# Seminar: a nanobody on shikimate kinase, one mutant at a time

Our target is shikimate kinase from Bacteroidota, possibly one domain of a longer protein; the enzyme phosphorylates shikimate on the pathway to the aromatic amino acids. Our binder is a nanobody. Every structure and outcome here is computed, not measured, and real binding may differ.

Target sequence: MRIFLLGYMGTGKTYWGKLWAARHGMDFFDLDHEIERNAGMTIREMFEKHGESFFREKEKEALYQFKNKNDFILSTGGGTPCFFDNMQWMNDNGITIYLNTSVQVLAERLTKEKDHRPLIKNLTNEELIPFIENNINKRNKFYIQSGVILNTETIAEDTFEQIMRKYV

Starting nanobody sequence: EVQLVESGGGLVQAGGSLRLSCAASGSTLSENLTRWYRQAPGKQRELVASITVGDITKYVDSVKGRFTISRDNAENTLYLQMNSLKPEDTAVYYCWDLMPSDYLIDYWGQGTQVTVSS

Co-folded model of the target and the binder:
Amino acid sequence: MRIFLLGYMGTGKTYWGKLWAARHGMDFFDLDHEIERNAGMTIREMFEKHGESFFREKEKEALYQFKNKNDFILSTGGGTPCFFDNMQWMNDNGITIYLNTSVQVLAERLTKEKDHRPLIKNLTNEELIPFIENNINKRNKFYIQSGVILNTETIAEDTFEQIMRKYV
Amino acid sequence: EVQLVESGGGLVQAGGSLRLSCAASGSTLSENLTRWYRQAPGKQRELVASITVGDITKYVDSVKGRFTISRDNAENTLYLQMNSLKPEDTAVYYCWDLMPSDYLIDYWGQGTQVTVSS
Repeated sequence: MRIFLLGYMGTGKTYWGKLWAARHGMDFFDLDHEIERNAGMTIREMFEKHGESFFREKEKEALYQFKNKNDFILSTGGGTPCFFDNMQWMNDNGITIYLNTSVQVLAERLTKEKDHRPLIKNLTNEELIPFIENNINKRNKFYIQSGVILNTETIAEDTFEQIMRKYV
Repeated sequence: EVQLVESGGGLVQAGGSLRLSCAASGSTLSENLTRWYRQAPGKQRELVASITVGDITKYVDSVKGRFTISRDNAENTLYLQMNSLKPEDTAVYYCWDLMPSDYLIDYWGQGTQVTVSS
């Protein structure tokens, strides 16, 4: 079984992905980590040295390596579904789950993650909320193509088991 | 590739005015959070003004009422109108742009020098 988690940053993809993978004996992967490991550099370095097109090619390459794996949950980047055929590829190769979180909750979570997100430390809510909202609005047409849409406010202890039963 | 090119700096007498421009390519400024920063010799870079995606503006107290940040979406250009200039406004002024990505990648221009003589 292959599970792809989609959503903007701060939706809890890593938290839920790790929890569900551990509970069900599946591997957990973070696509951002796989991209950085494959390239031998950070994502920030890729953008600064080579630009977004280079990063998006590396993202596609890392994503498509998962065709050779099974029994995993992959946390994807917030932009991953928006480039190339990535959204269609994920829908053809597994179950896509969009973690839908309100803009206000995303802003609050991102503000609390100060130590590893230094740019957020210096951003106000007046700046951050419109920025997040605009980004999500542009991506929504990809996220809604997901096989499953979850509101993060309604995730219960058995939510993932219910999804797995539907996709026997 | 994102490029930010500042212009409009120069030498001006105290009480004078300047208009700084930042032309962007590879980024659509109307969709971004954008700011002006400045750096005086021997000092750290400091925020001057910001404009949000929703066109809400914010200023540091020392420039409030004298400086105006604005954006021309058709020209993809950020502006800083600087009035009633003081010698303490002397600095290199930088355009800053936060790209709409999950990785919060920011870009800087090369800067433009503003010198205010007394």

Residue numbers simply count along each chain, so they are not standard antibody numbering.

## The site

The target offers three kinds of surface. One is acidic, around Glu126 and Glu127. One is greasy, with Met9, Leu119, Ile120 and Phe131, plus a pocket of Ile43, Phe47 and Phe55 beside Asp32. The third is basic: Arg44, Lys138 and Arg139.

In the starting nanobody, CDR1 brings Glu31 to Lys138 and Arg35 to Glu127. CDR2 lays Ser50, Thr52 and Val53 along Glu127, Phe131 and Asn134. CDR3 does the most, with Leu98, Asp102, Tyr103, Leu104, Ile105 and Asp106 all touching the target.

Each mutant is compared with the parent, the best design so far. The first parent is the starting nanobody.

## Val53→Ala with Leu104→Ser

In CDR2, the parent's Val53 packs against the target's Phe131 and Asn134. In CDR3, Leu104 nestles among Met9, Ile120 and Phe131. Both mutations trim a greasy side chain, and the second also makes it polar.

The double mutant is predicted to destabilize the complex strongly, so the parent stays. The model settles on no trustworthy placement, so new contacts can't be read. A likely reason is that a small, polar serine is a poor match for greasy neighbors.

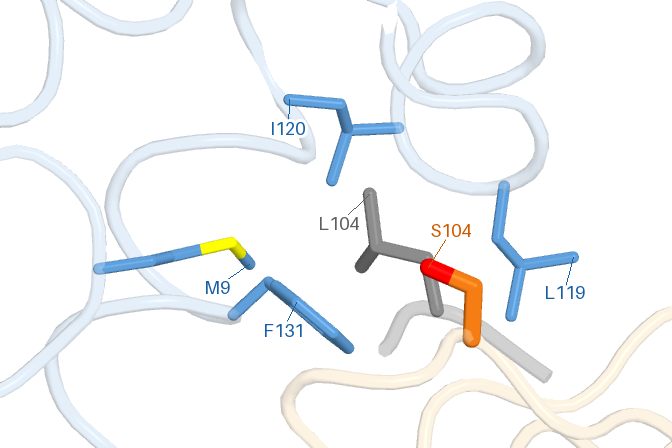
Close-up of Leu104→Ser, with target residues Met9, Leu119, Ile120 and Phe131 in blue, the old side chain in gray and the new one in orange. In every panel, a dashed line is a polar contact in that particular model; the text counts only contacts that most of the models share.

## Gly54→Asp with Tyr103→Asn

Gly54, in CDR2, only brushes the target's Pro130. Tyr103, in CDR3, hydrogen-bonds to Asp32 and packs against Asp32, Ile43, Phe47 and Phe55.

This mutant is predicted to destabilize the complex, and the parent is kept. Asp54 now packs on Pro130, but Asn103 keeps only Ile43, and the neighboring Asp102 loses Tyr8. Probably the smaller, non-aromatic asparagine cannot fill the space the tyrosine ring occupied.

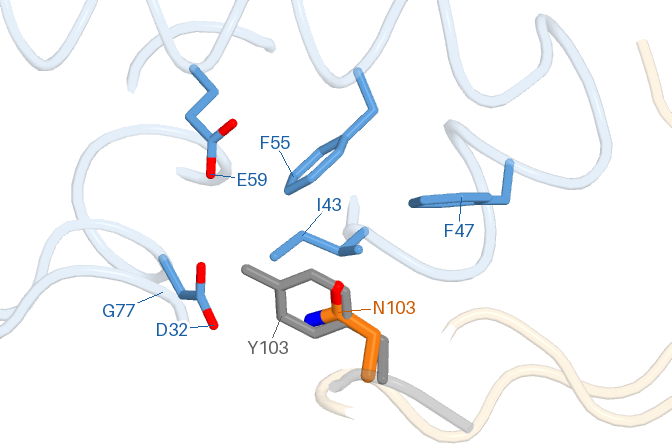
Close-up of Tyr103→Asn, with target residues Asp32, Ile43, Phe47, Phe55, Glu59 and Gly77.

## Ile56→Gly with Pro100→Ser

Ile56, in CDR2, has no lasting contact with the target. Pro100, in CDR3, grazes Phe131, Asn135 and Arg139.

Together these mutations are predicted to stabilize the complex, and the double mutant becomes the new parent. Gly56 still touches nothing. Ser100 hydrogen-bonds to Asn135 and Lys138, while the binder's Met99 now packs on Phe47 and Glu52. Asp102 gives up its hydrogen bond to the backbone of Gly78. The likely gain is a polar side chain facing polar partners, though the glycine's share is unknown.

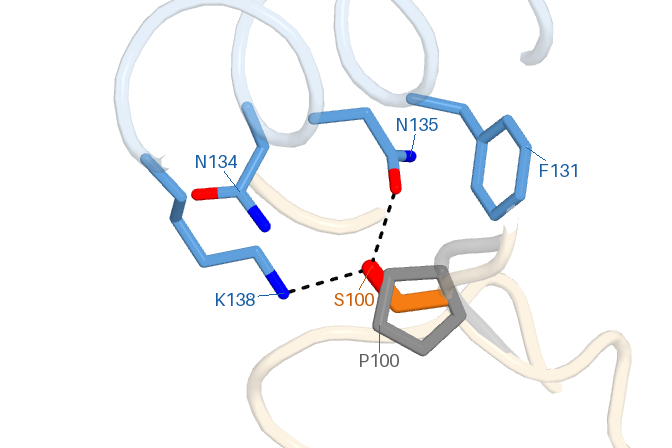
Close-up of Pro100→Ser, with target residues Phe131, Asn134, Asn135 and Lys138.

## Glu31→Asn with Arg35→Ser

Both positions are in CDR1. In the new parent, Glu31 forms a salt bridge with Lys138 and a hydrogen bond from its backbone to Asn134. Arg35 forms a salt bridge with Glu127, and its side chain hydrogen-bonds to the backbone of Asn122.

The complex is predicted to be destabilized, and the parent holds. Asn31 keeps a hydrogen bond to Lys138, but Ser35 reaches nothing steadily. Elsewhere, Lys58 loses its salt bridge with Glu126, and Met99 leaves Glu52. The simplest reading is that two neutral side chains forfeit two charge pairings.

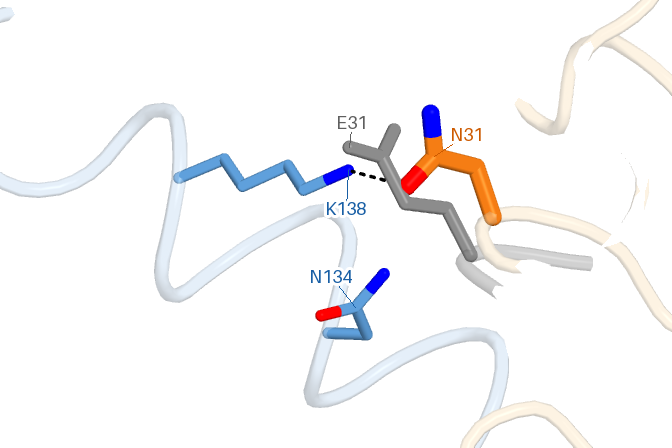
Close-up of Glu31→Asn, with target residues Asn134 and Lys138.

## Glu31→Phe with Lys58→Arg and Ile105→Asn

Glu31 holds Lys138 as before. Lys58, in CDR2, pairs with Glu126, and Ile105, in CDR3, packs on Arg44 and Phe47. The mutations swap a charge for a ring, one basic residue for another, and a greasy side chain for a polar one.

A strong destabilization is predicted, and the parent is unchanged. With no reliable pose, the new contacts are unknown. Phe31 cannot pair with Lys138, which is one probable cost; the three effects can't be separated.

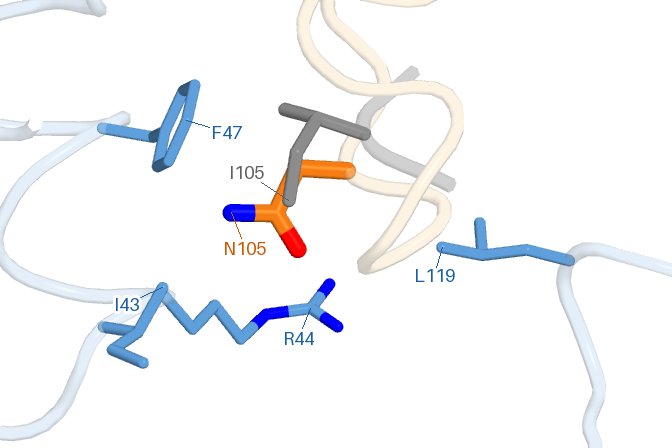
Close-up of Ile105→Asn, with target residues Ile43, Arg44, Phe47 and Leu119.

## Ser50→Met with Ser101→Arg and Leu104→Phe

Ser50, in CDR2, hydrogen-bonds to Glu127. Ser101, in CDR3, skims several residues, including Phe131, Asn135 and Arg139. Leu104 keeps its greasy neighbors.

This triple mutant, too, is predicted to destabilize the complex strongly, and is dropped. Yet it has plenty of contacts: Met50 packs on Glu127, Arg101 on Phe131 and Asn135, and Phe104 on Met9, Leu119, Ile120, Leu123 and Phe131. Ser100, however, loses its hydrogen bond to Asn135. One suspect is Arg101, whose positive charge lies close to that of Lys138.

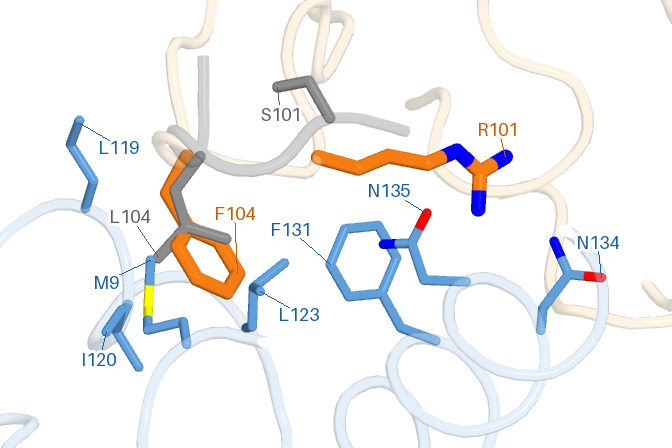
Close-up of Leu104→Phe and Ser101→Arg, with target residues Met9, Leu119, Ile120, Leu123, Phe131, Asn134 and Asn135.

## Arg35→Lys with Leu104→His

Here Arg35 becomes the other long basic residue, while Leu104 becomes a polar ring. The parent's contacts are the familiar ones: Glu127 and the backbone of Asn122 for Arg35; Met9, Ile120 and Phe131 for Leu104.

The mutant is predicted to destabilize the complex, so the parent survives. Lys35 preserves the salt bridge but not the hydrogen bond, and His104 loses Phe131. Asp102 regains the backbone of Gly78, while Lys58 drops Glu126. Histidine's polarity probably suits this greasy patch less well than leucine.

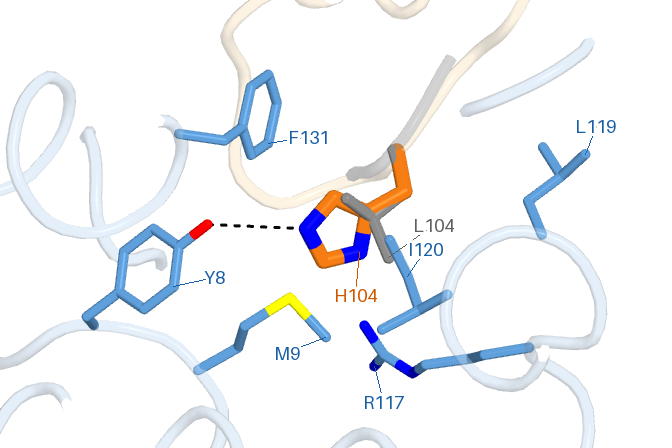
Close-up of Leu104→His, with target residues Tyr8, Met9, Arg117, Leu119, Ile120 and Phe131.

## Thr52→Tyr with Lys58→His and Asp102→Trp

Thr52, in CDR2, packs on Glu127, and Lys58 pairs with Glu126. Asp102, in CDR3, forms salt bridges with the target's Arg56 and Arg139, packs on Gly78 and hydrogen-bonds to the backbone of Gly79.

The prediction is a strong destabilization, and the parent remains. No dependable pose emerges. Tryptophan carries no charge to offer the two arginines, a plausible part of the loss.

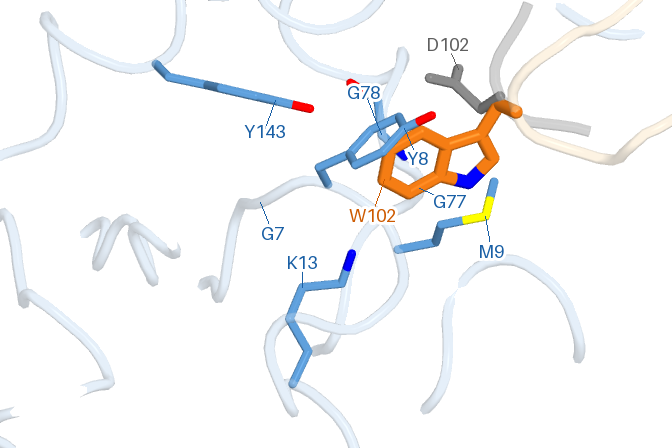
Close-up of Asp102→Trp, with target residues Gly7, Tyr8, Met9, Lys13, Gly77, Gly78 and Tyr143.

## Leu98→Val with Leu104→Pro and Tyr107→Met

All three are in CDR3. Leu98 packs on Leu119 and Phe131, Leu104 on Met9, Ile120 and Phe131, and Tyr107 just grazes Phe47.

This mutant is predicted to destabilize the complex and is not carried forward. Val98 keeps both of its partners, and Met107 has no steady contact. Pro104 makes a backbone hydrogen bond to Arg44 and packs on Arg117, Pro118 and Leu119. The whole binder shifts: Val2 and Asn32 gain contacts with Glu48 and Asn134, but Leu33, Ser50 and Thr52 all lose Glu127. That lost contact with Glu127 probably outweighs the gains.

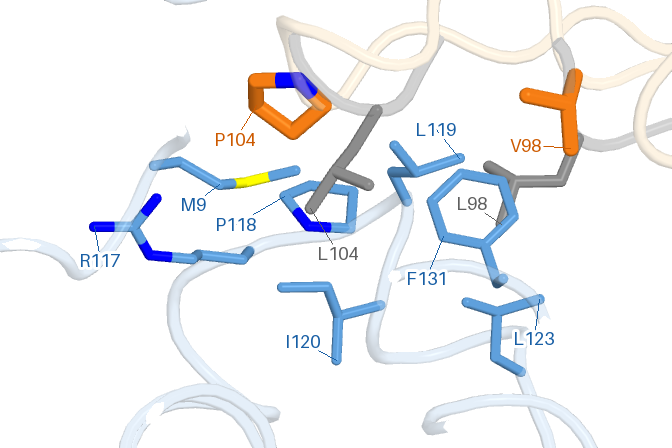
Close-up of Leu104→Pro and Leu98→Val, with target residues Met9, Arg117, Pro118, Leu119, Ile120, Leu123 and Phe131.

## Thr52→Tyr with Leu98→Ile and Asp102→Ile

Tyrosine returns at position 52, beside Glu127. Leu98 changes only its shape, and Asp102 trades its charge for a greasy side chain.

The complex is predicted to be strongly destabilized; the parent stands. Again the new arrangement is too uncertain to describe. Isoleucine cannot form salt bridges with Arg56 and Arg139, which probably contributes.

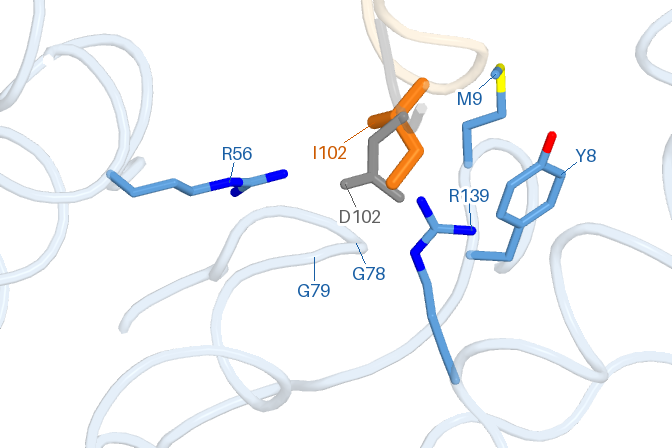
Close-up of Asp102→Ile, with target residues Tyr8, Met9, Arg56, Gly78, Gly79 and Arg139.

## Arg35→Asn with Leu104→Ser

Leu104→Ser comes back, now with Arg35, the partner of Glu127, turned into a short neutral residue.

Strong destabilization is predicted, leaving the parent in place. This time the contacts are readable. Asn35 touches nothing steadily; Ser104 hydrogen-bonds to Arg117 and, through its backbone, to Arg44. The binder shifts, and a few CDR3 contacts appear, but Glu31 loses Lys138, while Leu33 and Thr52 lose Glu127. Losing the positive charge that answers Glu127 is a likely cause.

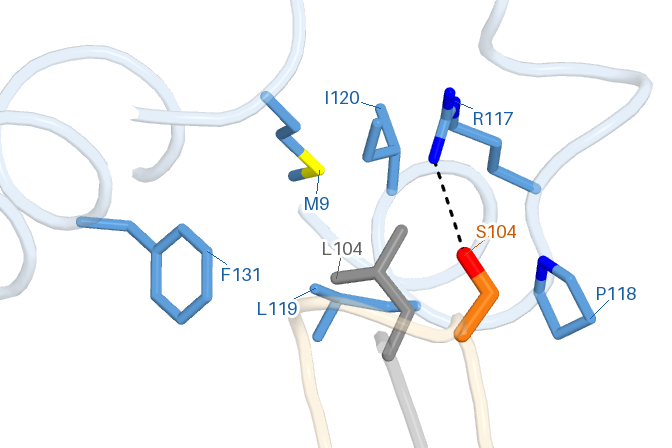
Close-up of Leu104→Ser, with target residues Met9, Arg117, Pro118, Leu119, Ile120 and Phe131.

## Thr52→Ile with Asp102→Arg

Thr52 packs on Glu127. Asp102, paired with Arg56 and Arg139, has its charge reversed.

The mutant is predicted to destabilize the complex strongly, and the parent continues. The pose can't be trusted, but charge offers a probable reason: an arginine here would face two target arginines.

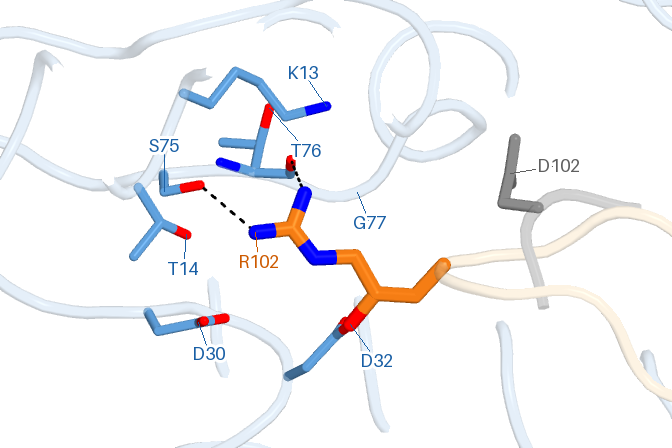
Close-up of Asp102→Arg, with target residues Lys13, Thr14, Asp30, Asp32, Ser75, Thr76 and Gly77.

## Arg35→Leu with Ser50→Glu and Gly54→Ser

Arg35 and Ser50 both contact Glu127 in the parent, one by salt bridge and one by hydrogen bond. Gly54 barely meets Pro130.

A strong destabilization is predicted, and the parent is retained. No contacts can be read with confidence. The mutant removes a positive charge near Glu127 and adds a negative one, so repulsion is the natural inference.

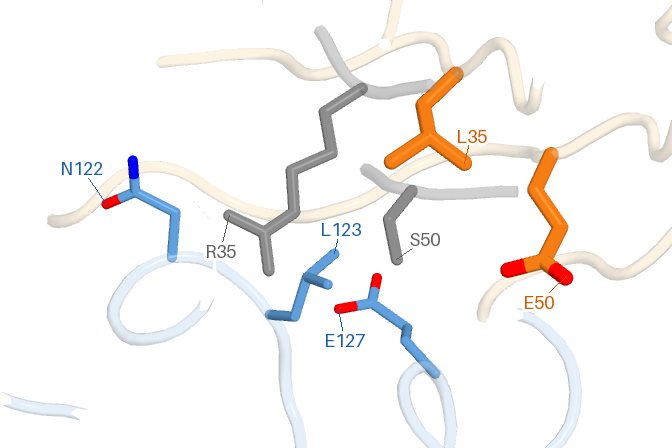
Close-up of Arg35→Leu and Ser50→Glu, with target residues Asn122, Leu123 and Glu127.

## Leu98→Gln with Ser101→Glu

Leu98 packs on Leu119 and Phe131. Ser101 has only light contacts, some of them with Arg139.

This pair is predicted to destabilize the complex strongly, so the parent persists. The pose is unclear once more. A polar glutamine probably fits poorly against Leu119 and Phe131. What Glu101 contributes is open, since a basic residue lies nearby.

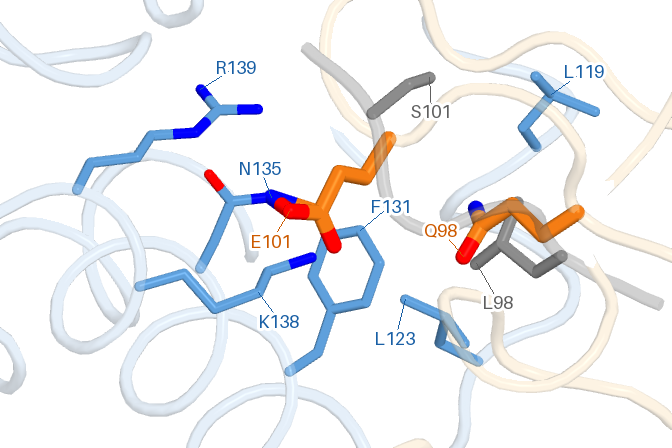
Close-up of Ser101→Glu and Leu98→Gln, with target residues Leu119, Leu123, Phe131, Asn135, Lys138 and Arg139.

## Glu31→Asp with Val53→Pro and Gly54→Asn

Glu31 pairs with Lys138 and uses its backbone to reach Asn134. Val53 packs on Pro130, Phe131 and Asn134, and Gly54 brushes Pro130.

The triple mutant is predicted to stabilize the complex and becomes the parent. Asp31 keeps the salt bridge and packs on Lys138. Pro53 holds Phe131 and Asn134, while Asn54 takes up the contact with Pro130. Probably it helps that the negative charge and the greasy contact both survive, but the three contributions can't be told apart.

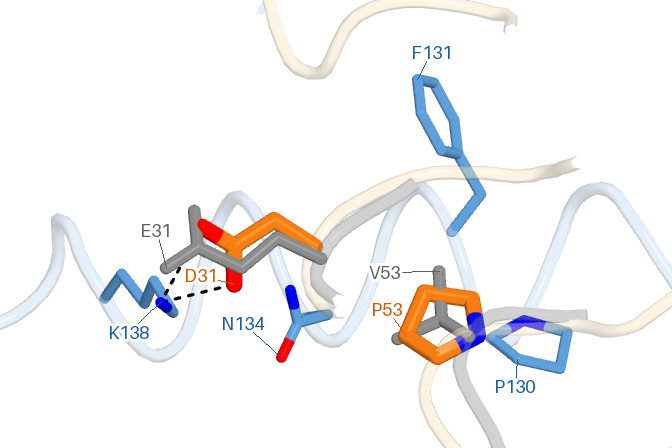
Close-up of Val53→Pro and Glu31→Asp, with target residues Pro130, Phe131, Asn134 and Lys138.

## Thr34→Asn with Asp106→Glu

Thr34, in CDR1, has no steady target contact. Asp106, in CDR3, forms a salt bridge with Arg44 and packs on Leu119.

The mutant is predicted to leave the complex about as stable as before, so the parent is not replaced. Asn34 remains out of contact, and Glu106 only grazes Arg44 and Leu119. The contacts don't explain why weakening them costs so little.

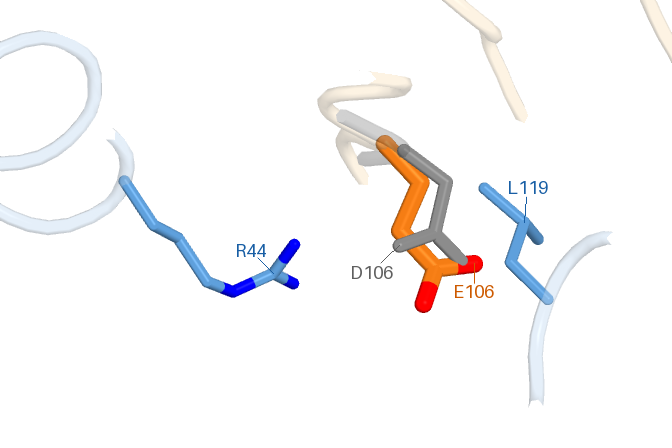
Close-up of Asp106→Glu, with target residues Arg44 and Leu119.

## Lys58→Ile with Ser101→Thr

In the current parent, Lys58 no longer pairs with Glu126 and merely skims Thr124. Ser101 lightly touches Met9, Asn135 and Arg139.

This double mutant is predicted to stabilize the complex and replaces the parent. Ile58 packs on Glu126 and Glu127, and Thr101 on Phe47. Leu33 gains Phe131, Ser50 packs on Glu127, and Asp102 hydrogen-bonds to the backbone of Met9. The likely reason is that both new side chains offer more nonpolar surface for packing than the old ones used.

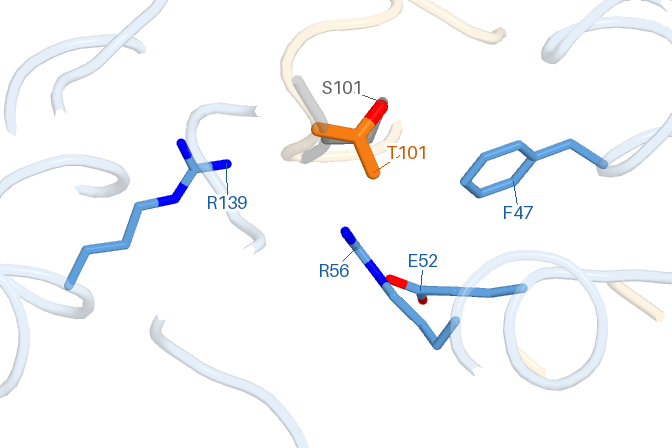
Close-up of Ser101→Thr, with target residues Phe47, Glu52, Arg56 and Arg139.

## The best design

The last mutant is the overall best, combining Glu31→Asp, Val53→Pro, Gly54→Asn, Ile56→Gly, Lys58→Ile, Pro100→Ser and Ser101→Thr. It is predicted to be far more stable in complex than the starting nanobody.

Final nanobody sequence: EVQLVESGGGLVQAGGSLRLSCAASGSTLSDNLTRWYRQAPGKQRELVASITPNDGTIYVDSVKGRFTISRDNAENTLYLQMNSLKPEDTAVYYCWDLMSTDYLIDYWGQGTQVTVSS

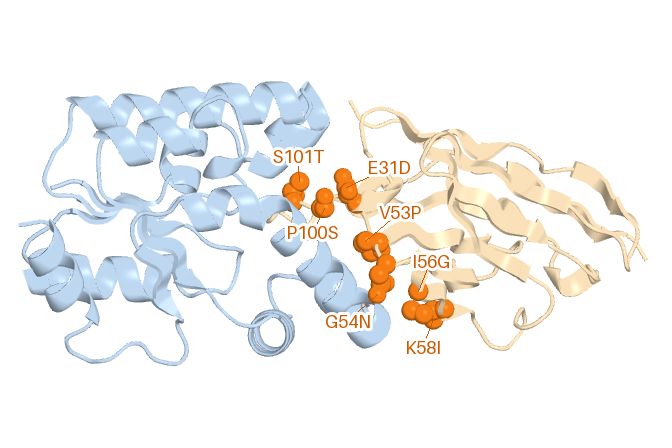
The whole final complex, target in pale blue and binder in pale orange, with the side chains that differ from the start as orange spheres.

## What this target wants from a binder

These lessons are what the predictions favor, and because mutations always came in groups, each is a tendency.

Charge should match. Position 35 favors arginine, facing Glu127 and the backbone of Asn122: serine, lysine, asparagine and leucine all appear only in destabilized mutants. Position 31 favors an acid for Lys138, with aspartate in the best design. Position 102 favors aspartate near Arg139; tryptophan, isoleucine and arginine all fare badly, though always alongside a change at Thr52, which is therefore also best left alone.

The greasy patch wants greasy side chains. Leucine at 98 and 104 faces Met9, Ile120 and Phe131, and none of the replacements tried appears in an improved mutant, even nonpolar ones. Tyr103 suits the pocket of Asp32, Ile43, Phe47 and Phe55, and Ile105 is worth keeping beside Phe47.

Small adjustments at the edges are where the gains appear. Proline at 53, asparagine at 54, isoleucine at 58, serine at 100 and threonine at 101 all belong to stabilizing combinations. Ser50 is better kept, as methionine and glutamate both came with strong losses. Position 106 seems to tolerate glutamate.

Avoid, then, adding positive charge near Lys138 and Arg139, adding negative charge near Glu127, or putting polar groups against Phe131. And don't count contacts alone: the mutant with Phe104 and Arg101 gained many and was still predicted to be much less stable.